Nanobody design against a bacterial ACT domain-containing protein

The target is a bacterial ACT domain-containing protein, possibly represented here by just one domain. The site spans helical surface and an adjoining strand, and the binder is a 122-residue nanobody.

Target sequence: IDPLLLGKVVTHGLAAAGRYLALRVILPDTPGGLASLLILVADAGANVIDVAHARTSPRLNMDEVEVHLQLATRGPEHATDVLARLAAAGYATSLMPDRWIE

Starting nanobody sequence: QVQLQESGGGSVQAGGSLKLSCAASGRLFYLAIIGWFRQAPGQDREFVATITFNGDTNYADSVKGRFTISRDNAKNTGYLQMNSLKPEDTAVYYCAASYDYSRRGYDEFEYWGQGTQVTVSS

Structure prediction before any mutation:
Amino acid sequence: IDPLLLGKVVTHGLAAAGRYLALRVILPDTPGGLASLLILVADAGANVIDVAHARTSPRLNMDEVEVHLQLATRGPEHATDVLARLAAAGYATSLMPDRWIE
Amino acid sequence: QVQLQESGGGSVQAGGSLKLSCAASGRLFYLAIIGWFRQAPGQDREFVATITFNGDTNYADSVKGRFTISRDNAKNTGYLQMNSLKPEDTAVYYCAASYDYSRRGYDEFEYWGQGTQVTVSS
């Protein structure tokens, strides 16, 4: 079985079960910013599938970075809790619905 | 990804009621912020109401106490119950959805329906 194809099948299965979150988070471009975000996500009980930085978003200020997170959750209610925790901590967050298969 | 379709519009006498529906496609409806907007001819589009994925609601002052926004995640559908309708409520009503949680109220929404006409006669 092609490993790339297998990864897509697993991610698709998680998304169908409501266990996959693809997020965009805007952070200050400072040391420790990503680490603080990942600690919050881990404390919320979500597994990090992938983390990527992006610096080319037209919405970014010079002192900001855009981070793309792919998370595995326990289900829809857990996904809601993760989002609520990010909001309560003051993170500028949006969902990336079209990235769930990547 | 999300496709939205409004229904329930029509003509009603002042003082009457209508309930609008917003049918959504996609398995992520339960995470969307759902909004209703309206536009009368020759006017800018106006914020009406929003409901978050947690169920928190916000209303324009012009509709508070008369309109109620709600959602049914099992049916992938949002609703706008409009009571005590006035002729000034006449407009095309649009359902909208957003997954940008950094915004509040009637901020920019990513997904829009085609609109449904509501006409309130004197």

Numbering runs sequentially along each chain, not by an antibody scheme. All complexes are modeled, so structures and outcomes alike are predictions rather than measurements.

At the start, the binder's CDR3 pairs backbone to backbone with the target strand from Thr93 to Leu95. CDR1 and CDR2 cover nearby target residues, including Pro76, Leu83 and Pro97. Each candidate is made from and compared with the template, the best design so far. Replacements are always in the binder.

Candidate 1. Arg104 to Lys is predicted to be harmless, with no clear gain. Both side chains are positively charged, and neither makes a lasting target contact from this CDR3 position. The starting design remains the template.

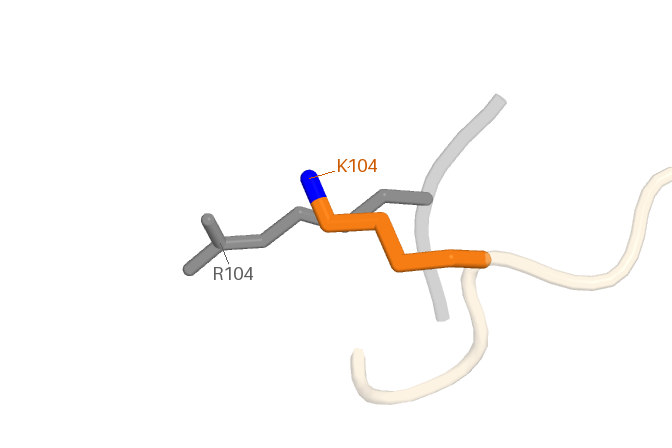
Arg104 to Lys, with the old side chain gray and the new one orange; target residues, blue in close-ups, are too distant to appear here. These views use one predicted model apiece and draw its polar contacts as dashes; the text follows the consensus of the predictions, so the two can differ.

Candidate 2. With Tyr99 to Leu and Arg103 to Val, both in CDR3, the nanobody is expected to be a weaker binder. Leu99 keeps the backbone hydrogen bond to target Leu95 and the packing on Leu95 and Pro97, and adds Trp100. Val103 removes a positive charge near target Arg59. These changes look benign, so the contacts do not explain the loss.

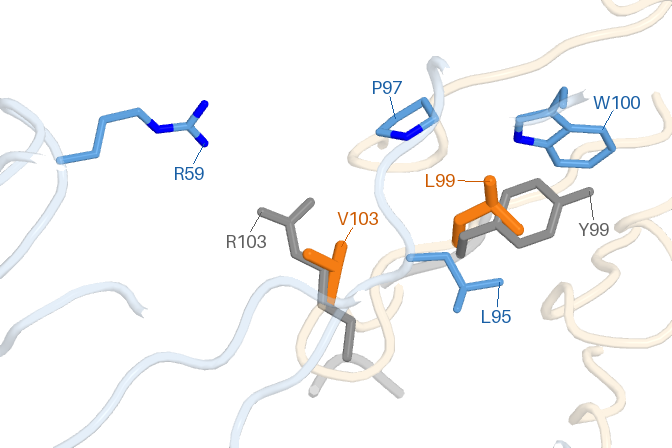
Tyr99 to Leu and Arg103 to Val, with target Arg59, Leu95, Pro97 and Trp100.

Candidate 3. Tyr30 to Asp in CDR1 and Phe53 to Trp in CDR2 are together predicted to be very harmful. The original rings rest on a target helix, Tyr30 on Pro76 and Phe53 on Thr80 and Leu83. The candidate cannot be placed reliably. Either a charge beside proline or an oversized ring could be responsible.

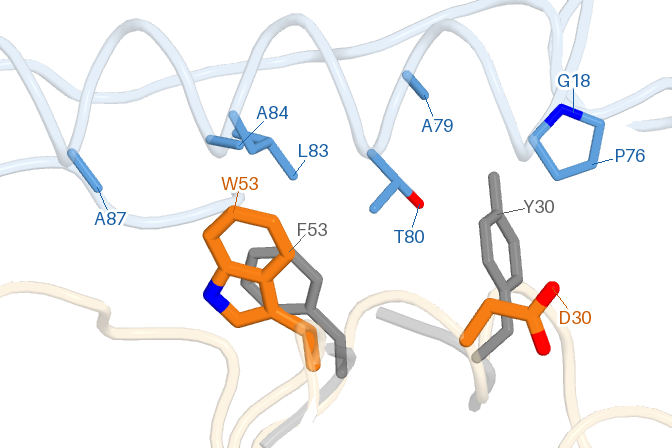
Tyr30 to Asp and Phe53 to Trp, with target Pro76, Thr80 and Leu83.

Candidate 4. Leu28 to Tyr in CDR1, with Gly105 to Asp in CDR3, is expected to give a much stronger binder. Tyr28 preserves leucine's packing on target Leu95 and Pro97 and adds a hydrogen bond to the backbone of target Tyr20. Position 105 has no persistent contact before or after. Tyr28 is thus the likelier cause, though the two are not separated here. Both enter the template.

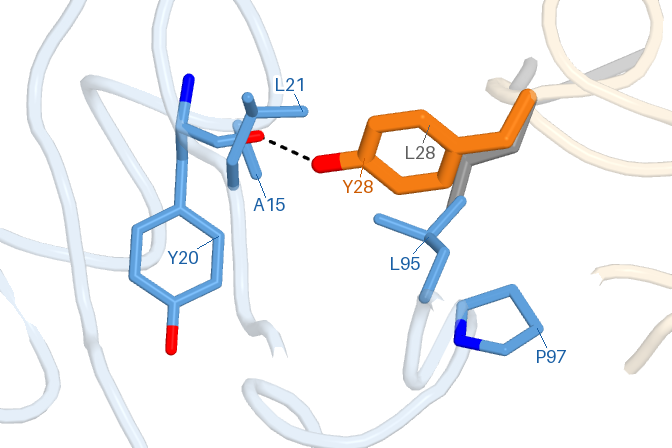
Leu28 to Tyr, with target Tyr20, Leu95 and Pro97.

Candidate 5. Tyr30 to Asn is predicted to be very harmful. Where the ring lay against target Pro76, asparagine only grazes Pro76 and Thr80. Binder Arg27 also loses target Ala15, while Tyr28 and Phe53 pick up target Trp100 and Ala84. A short polar side chain probably covers proline's nonpolar ring poorly.

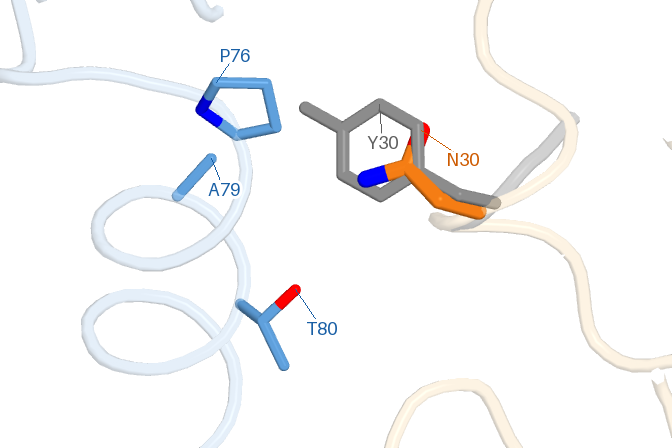
Tyr30 to Asn, with target Pro76, Ala79 and Thr80.

Candidate 6. Changing Tyr99 to Ser is expected to make a much weaker binder. Serine retains the backbone bond and packing with target Leu95, but trades Pro97 for packing and a hydrogen bond with Trp100. Binder Tyr28 also loses its packing on target Leu95 and Pro97. The large ring may therefore support its neighbor as well as cover the target.

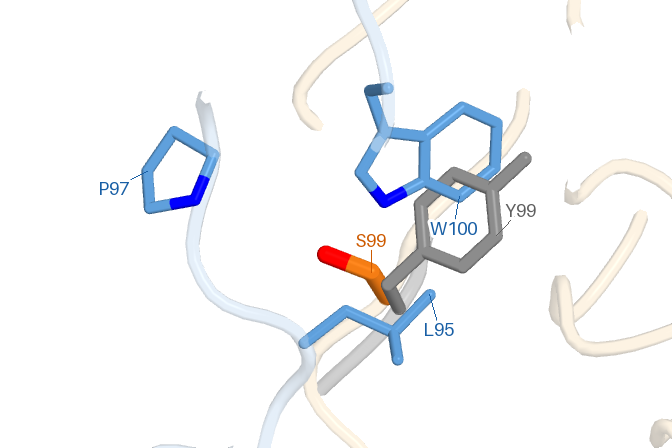
Tyr99 to Ser, with target Leu95, Pro97 and Trp100.

Candidate 7. The combination of Tyr28 to Ser and Tyr101 to Leu is predicted to be severely harmful. It removes the ring that reaches the backbone of target Tyr20, along with the CDR3 ring that lies across target Leu83, Thr93, Ser94 and Leu95. No dependable binding arrangement emerges, and the damage cannot be apportioned.

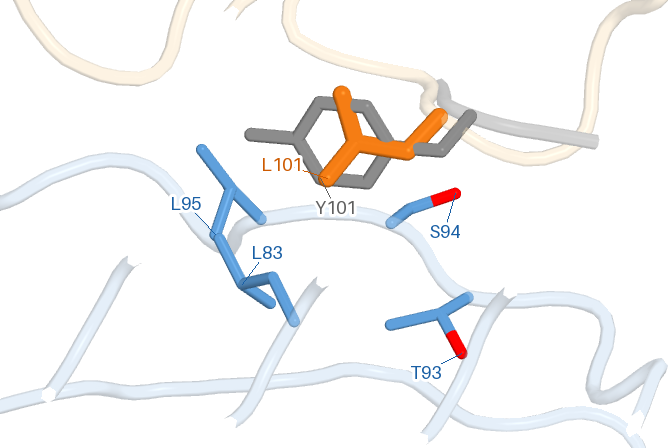
Tyr101 to Leu, with target Leu83, Thr93, Ser94 and Leu95.

Candidate 8. Tyr99 to Gln plus Ser102 to Ile is expected to yield a far weaker binder. In the template, Tyr99 covers target Leu95 and Pro97, and the small Ser102 sits against target Ala92. The new complex is too uncertain to read. Lost nonpolar packing at 99 and crowding at 102 are both plausible.

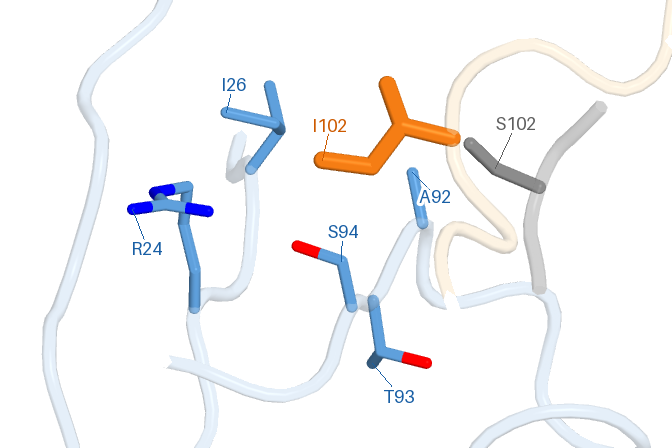
Ser102 to Ile, with target Ile26, Ala92 and Thr93.

Candidate 9. Replacing both Tyr28 and Arg103 with Gly is predicted to be highly harmful. Gly28 gives up the bond to target Tyr20 and the packing on Leu95 and Pro97, whereas Arg103 has no stable contact to lose in this template. The nanobody shifts, making some new contacts, and its Tyr99 leaves target Pro97. The missing ring is the likelier cause, although glycines may also loosen the loops.

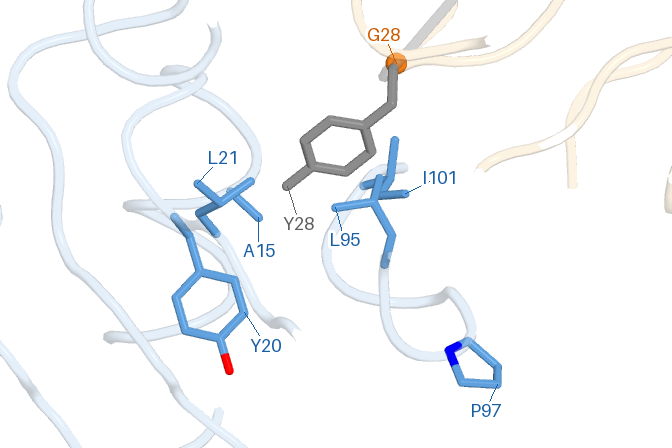
Tyr28 to Gly, with target Tyr20, Leu95 and Pro97.

Candidate 10. With Leu31 to Trp in CDR1, the nanobody is expected to be a much weaker binder. Leucine fits among target Thr80, Leu83 and Leu95, where helix meets strand. Tryptophan leaves the model without a trustworthy placement, which suggests that this space cannot take its bulk.

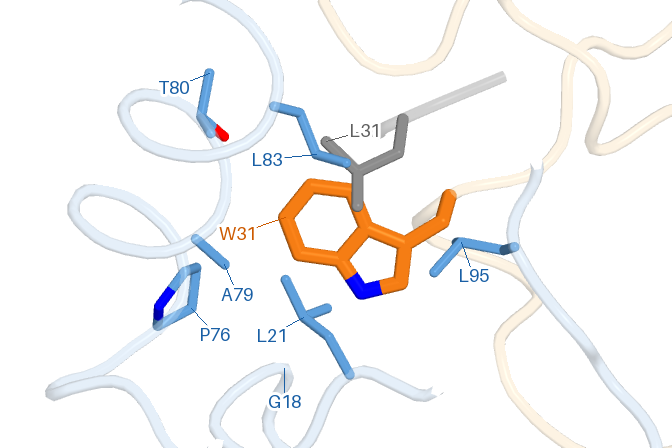
Leu31 to Trp, with target Thr80, Leu83 and Leu95.

Candidate 11. Arg104 to Lys, now alongside Tyr28 and Asp105, is predicted to be helpful. Again neither side chain holds a target contact, but Val2 in the binder's framework gains a backbone hydrogen bond to target Asp98. The local contacts do not explain why the outcome differs from candidate 1, and any effect is presumably indirect. Lys104 joins the template.

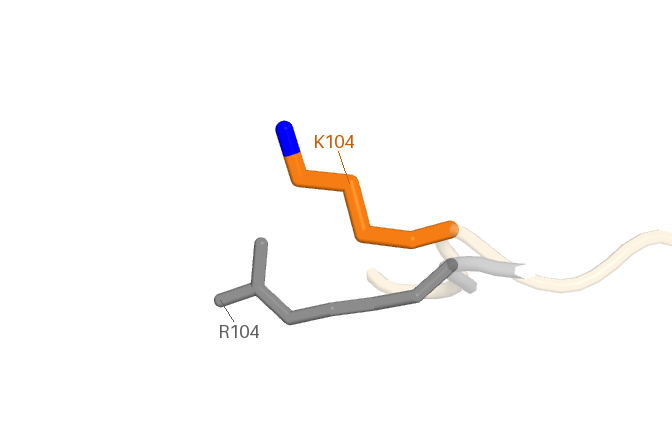
Arg104 to Lys, with no target residue near enough to draw.

Candidate 12. Tyr28 to Phe is expected to produce a far weaker binder. Phenylalanine still packs on target Leu95 and Pro97 and adds Trp100, but it has no hydroxyl to bond with the Tyr20 backbone. Binder Val2 loses its bond to target Asp98, which bonds to binder Tyr111 instead, and binder Leu31 loses target Thr80. Since only the hydroxyl is removed, its hydrogen bond appears to anchor the interface.

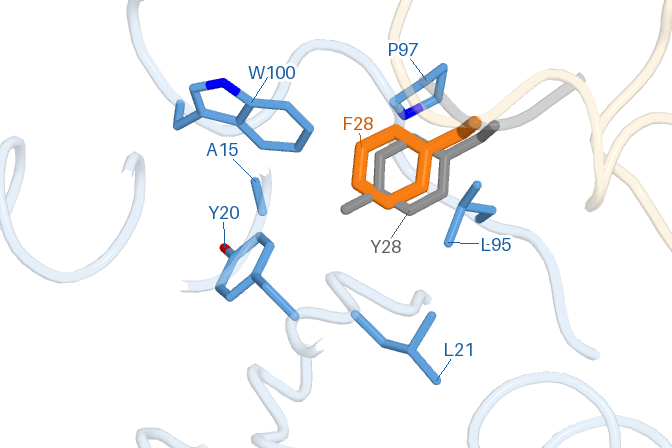
Tyr28 to Phe, with target Tyr20, Leu95, Pro97 and Trp100.

Candidate 13. In CDR3, Asp100 to Leu is predicted to be very harmful. Aspartate packs against target Ser94, while leucine only brushes Thr93 and Ser94. Binder Val2 loses target Pro97 and Asp98, and binder Arg27 loses target Ala16. This polar stretch of strand may suit aspartate better. The starting design's salt bridge from Asp100 to target Arg59 is already absent in the template, so its loss is not the explanation.

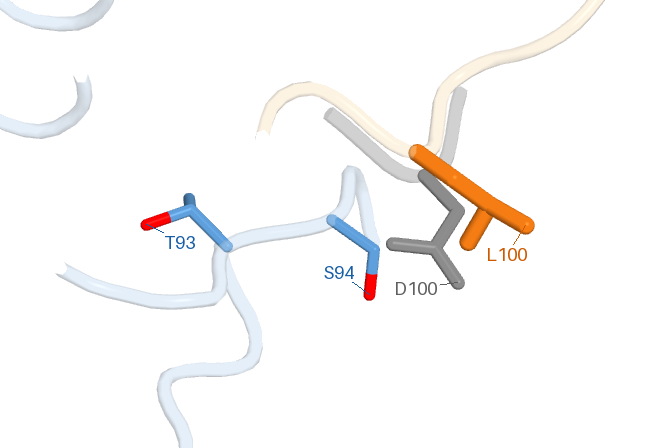
Asp100 to Leu, with target Thr93 and Ser94.

Candidate 14. A much weaker binder is expected from Tyr99 to Thr with Tyr111 to Leu, both in CDR3. Like serine, Thr99 keeps target Leu95 and hydrogen-bonds to Trp100. Both replaced rings had packed on target Pro97, and both new side chains pack on Trp100 instead. The nanobody shifts, and its Val2 also leaves Pro97. As in candidate 6, Trp100 seems a poor substitute for that proline.

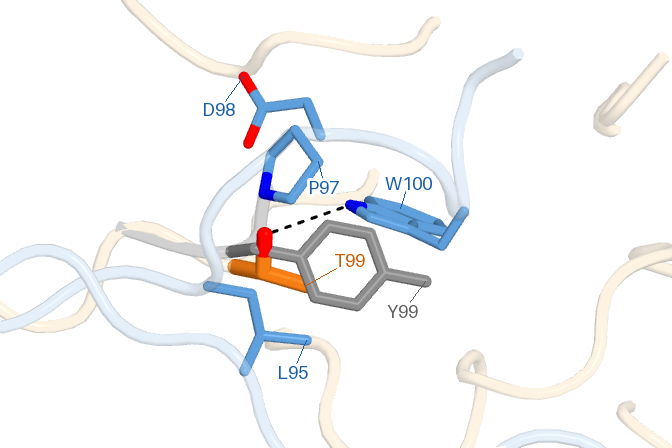
Tyr99 to Thr, with target Leu95, Pro97 and Trp100.

Candidate 15. Tyr101 to Lys alone is predicted to be severely harmful. Tyrosine spans target Leu83 and the strand from Thr93 to Leu95, with its backbone bonded to Thr93. With lysine, no convincing complex forms in the model. A flexible, charged chain probably cannot replace a broad ring between two leucines.

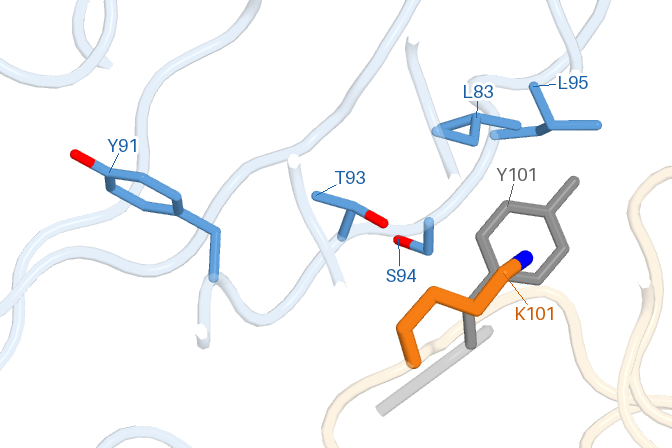
Tyr101 to Lys, with target Leu83, Thr93, Ser94 and Leu95.

Candidate 16. Arg27 to Gly in CDR1 is expected to leave a much weaker binder. Arginine packs on target Ala15, Ala16 and Trp100, and glycine holds none of them. Binder Tyr28 takes over those contacts but loses its bond to target Tyr20, and binder Val2 lets go of target Pro97 and Asp98. Arg27 may help keep Tyr28 aligned.

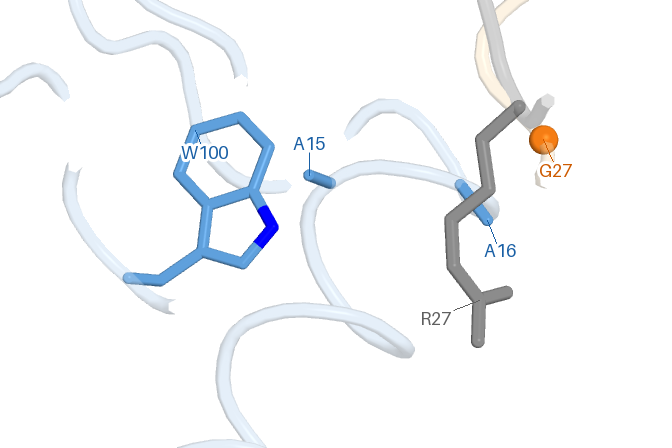
Arg27 to Gly, with target Ala15, Ala16 and Trp100.

Candidate 17. Together, Tyr28 to Phe and Tyr30 to Phe are predicted to be highly harmful. Both rings keep their packing, with Phe28 adding target Ala15 and Phe30 adding target Ala79, but the bond to target Tyr20 disappears again. Phe28 alone causes a large predicted loss in candidate 12, so the effect of Phe30 remains open.

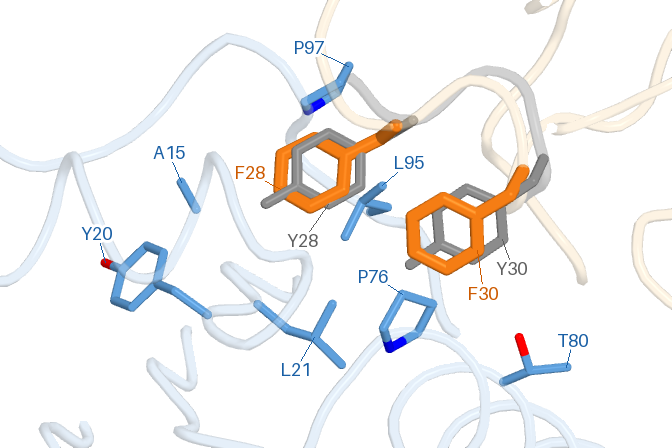
Tyr28 to Phe and Tyr30 to Phe, with target Tyr20, Pro76, Leu95 and Pro97.

Candidate 18. With Tyr101 to Ser and Ser102 to Tyr, a far weaker binder is expected. The swap takes the ring away from target Leu83 and Leu95 and puts one where serine met target Ala92. The model finds no reliable fit. Moving the ring along the loop apparently does not preserve its role, though either replacement could be at fault.

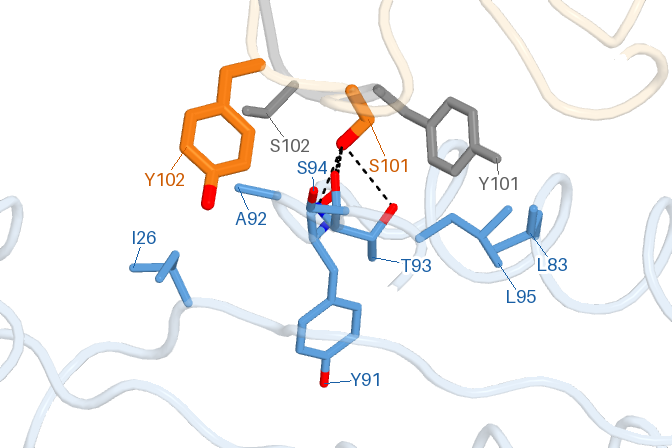
Tyr101 to Ser and Ser102 to Tyr, with target Leu83, Ala92, Thr93 and Leu95.

The best design is candidate 11, which carries Leu28 to Tyr, Arg104 to Lys and Gly105 to Asp. Its interface is modeled with confidence, and it is expected to be a much stronger binder than the starting nanobody.

Final nanobody sequence: QVQLQESGGGSVQAGGSLKLSCAASGRYFYLAIIGWFRQAPGQDREFVATITFNGDTNYADSVKGRFTISRDNAKNTGYLQMNSLKPEDTAVYYCAASYDYSRKDYDEFEYWGQGTQVTVSS

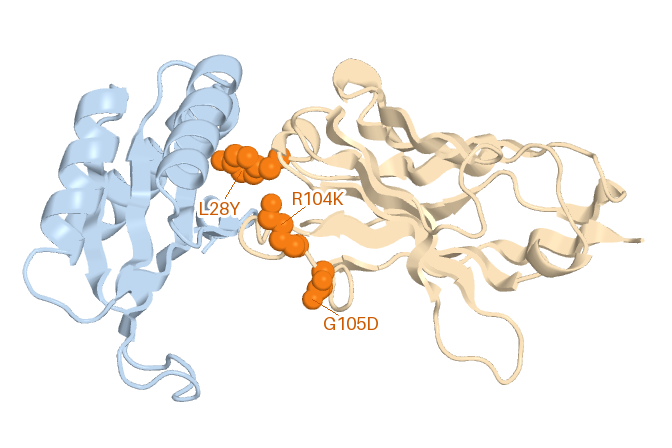
The final complex, with the target pale blue, the binder pale orange and the side chains that differ from the start as orange spheres.

For this target, the predictions favor a binder that pairs its CDR3 backbone with target Thr93 and Leu95 while covering the nonpolar surface of Leu83, Leu95 and Pro97. They favor tyrosine at binder position 28, where the ring packs and the hydroxyl reaches the target Tyr20 backbone, and large rings at 99 and 101. Around this core, they favor the long Arg27 over target Ala15 and Ala16, a ring at 30 against target Pro76, the moderately sized Leu31, and Asp100 beside target Ser94. Binder Phe53, Ser102 and Tyr111 also touch the target but are changed only in combination, so their requirements are less certain. Lys104 is favored only in the context of Tyr28 and Asp105.

The predictions disfavor removing the Tyr28 hydroxyl, shrinking Arg27, putting small or charged residues in place of interface rings, and adding bulk at 31. Extra contact with target Trp100 does not appear to compensate for losing Pro97 or the bond to Tyr20.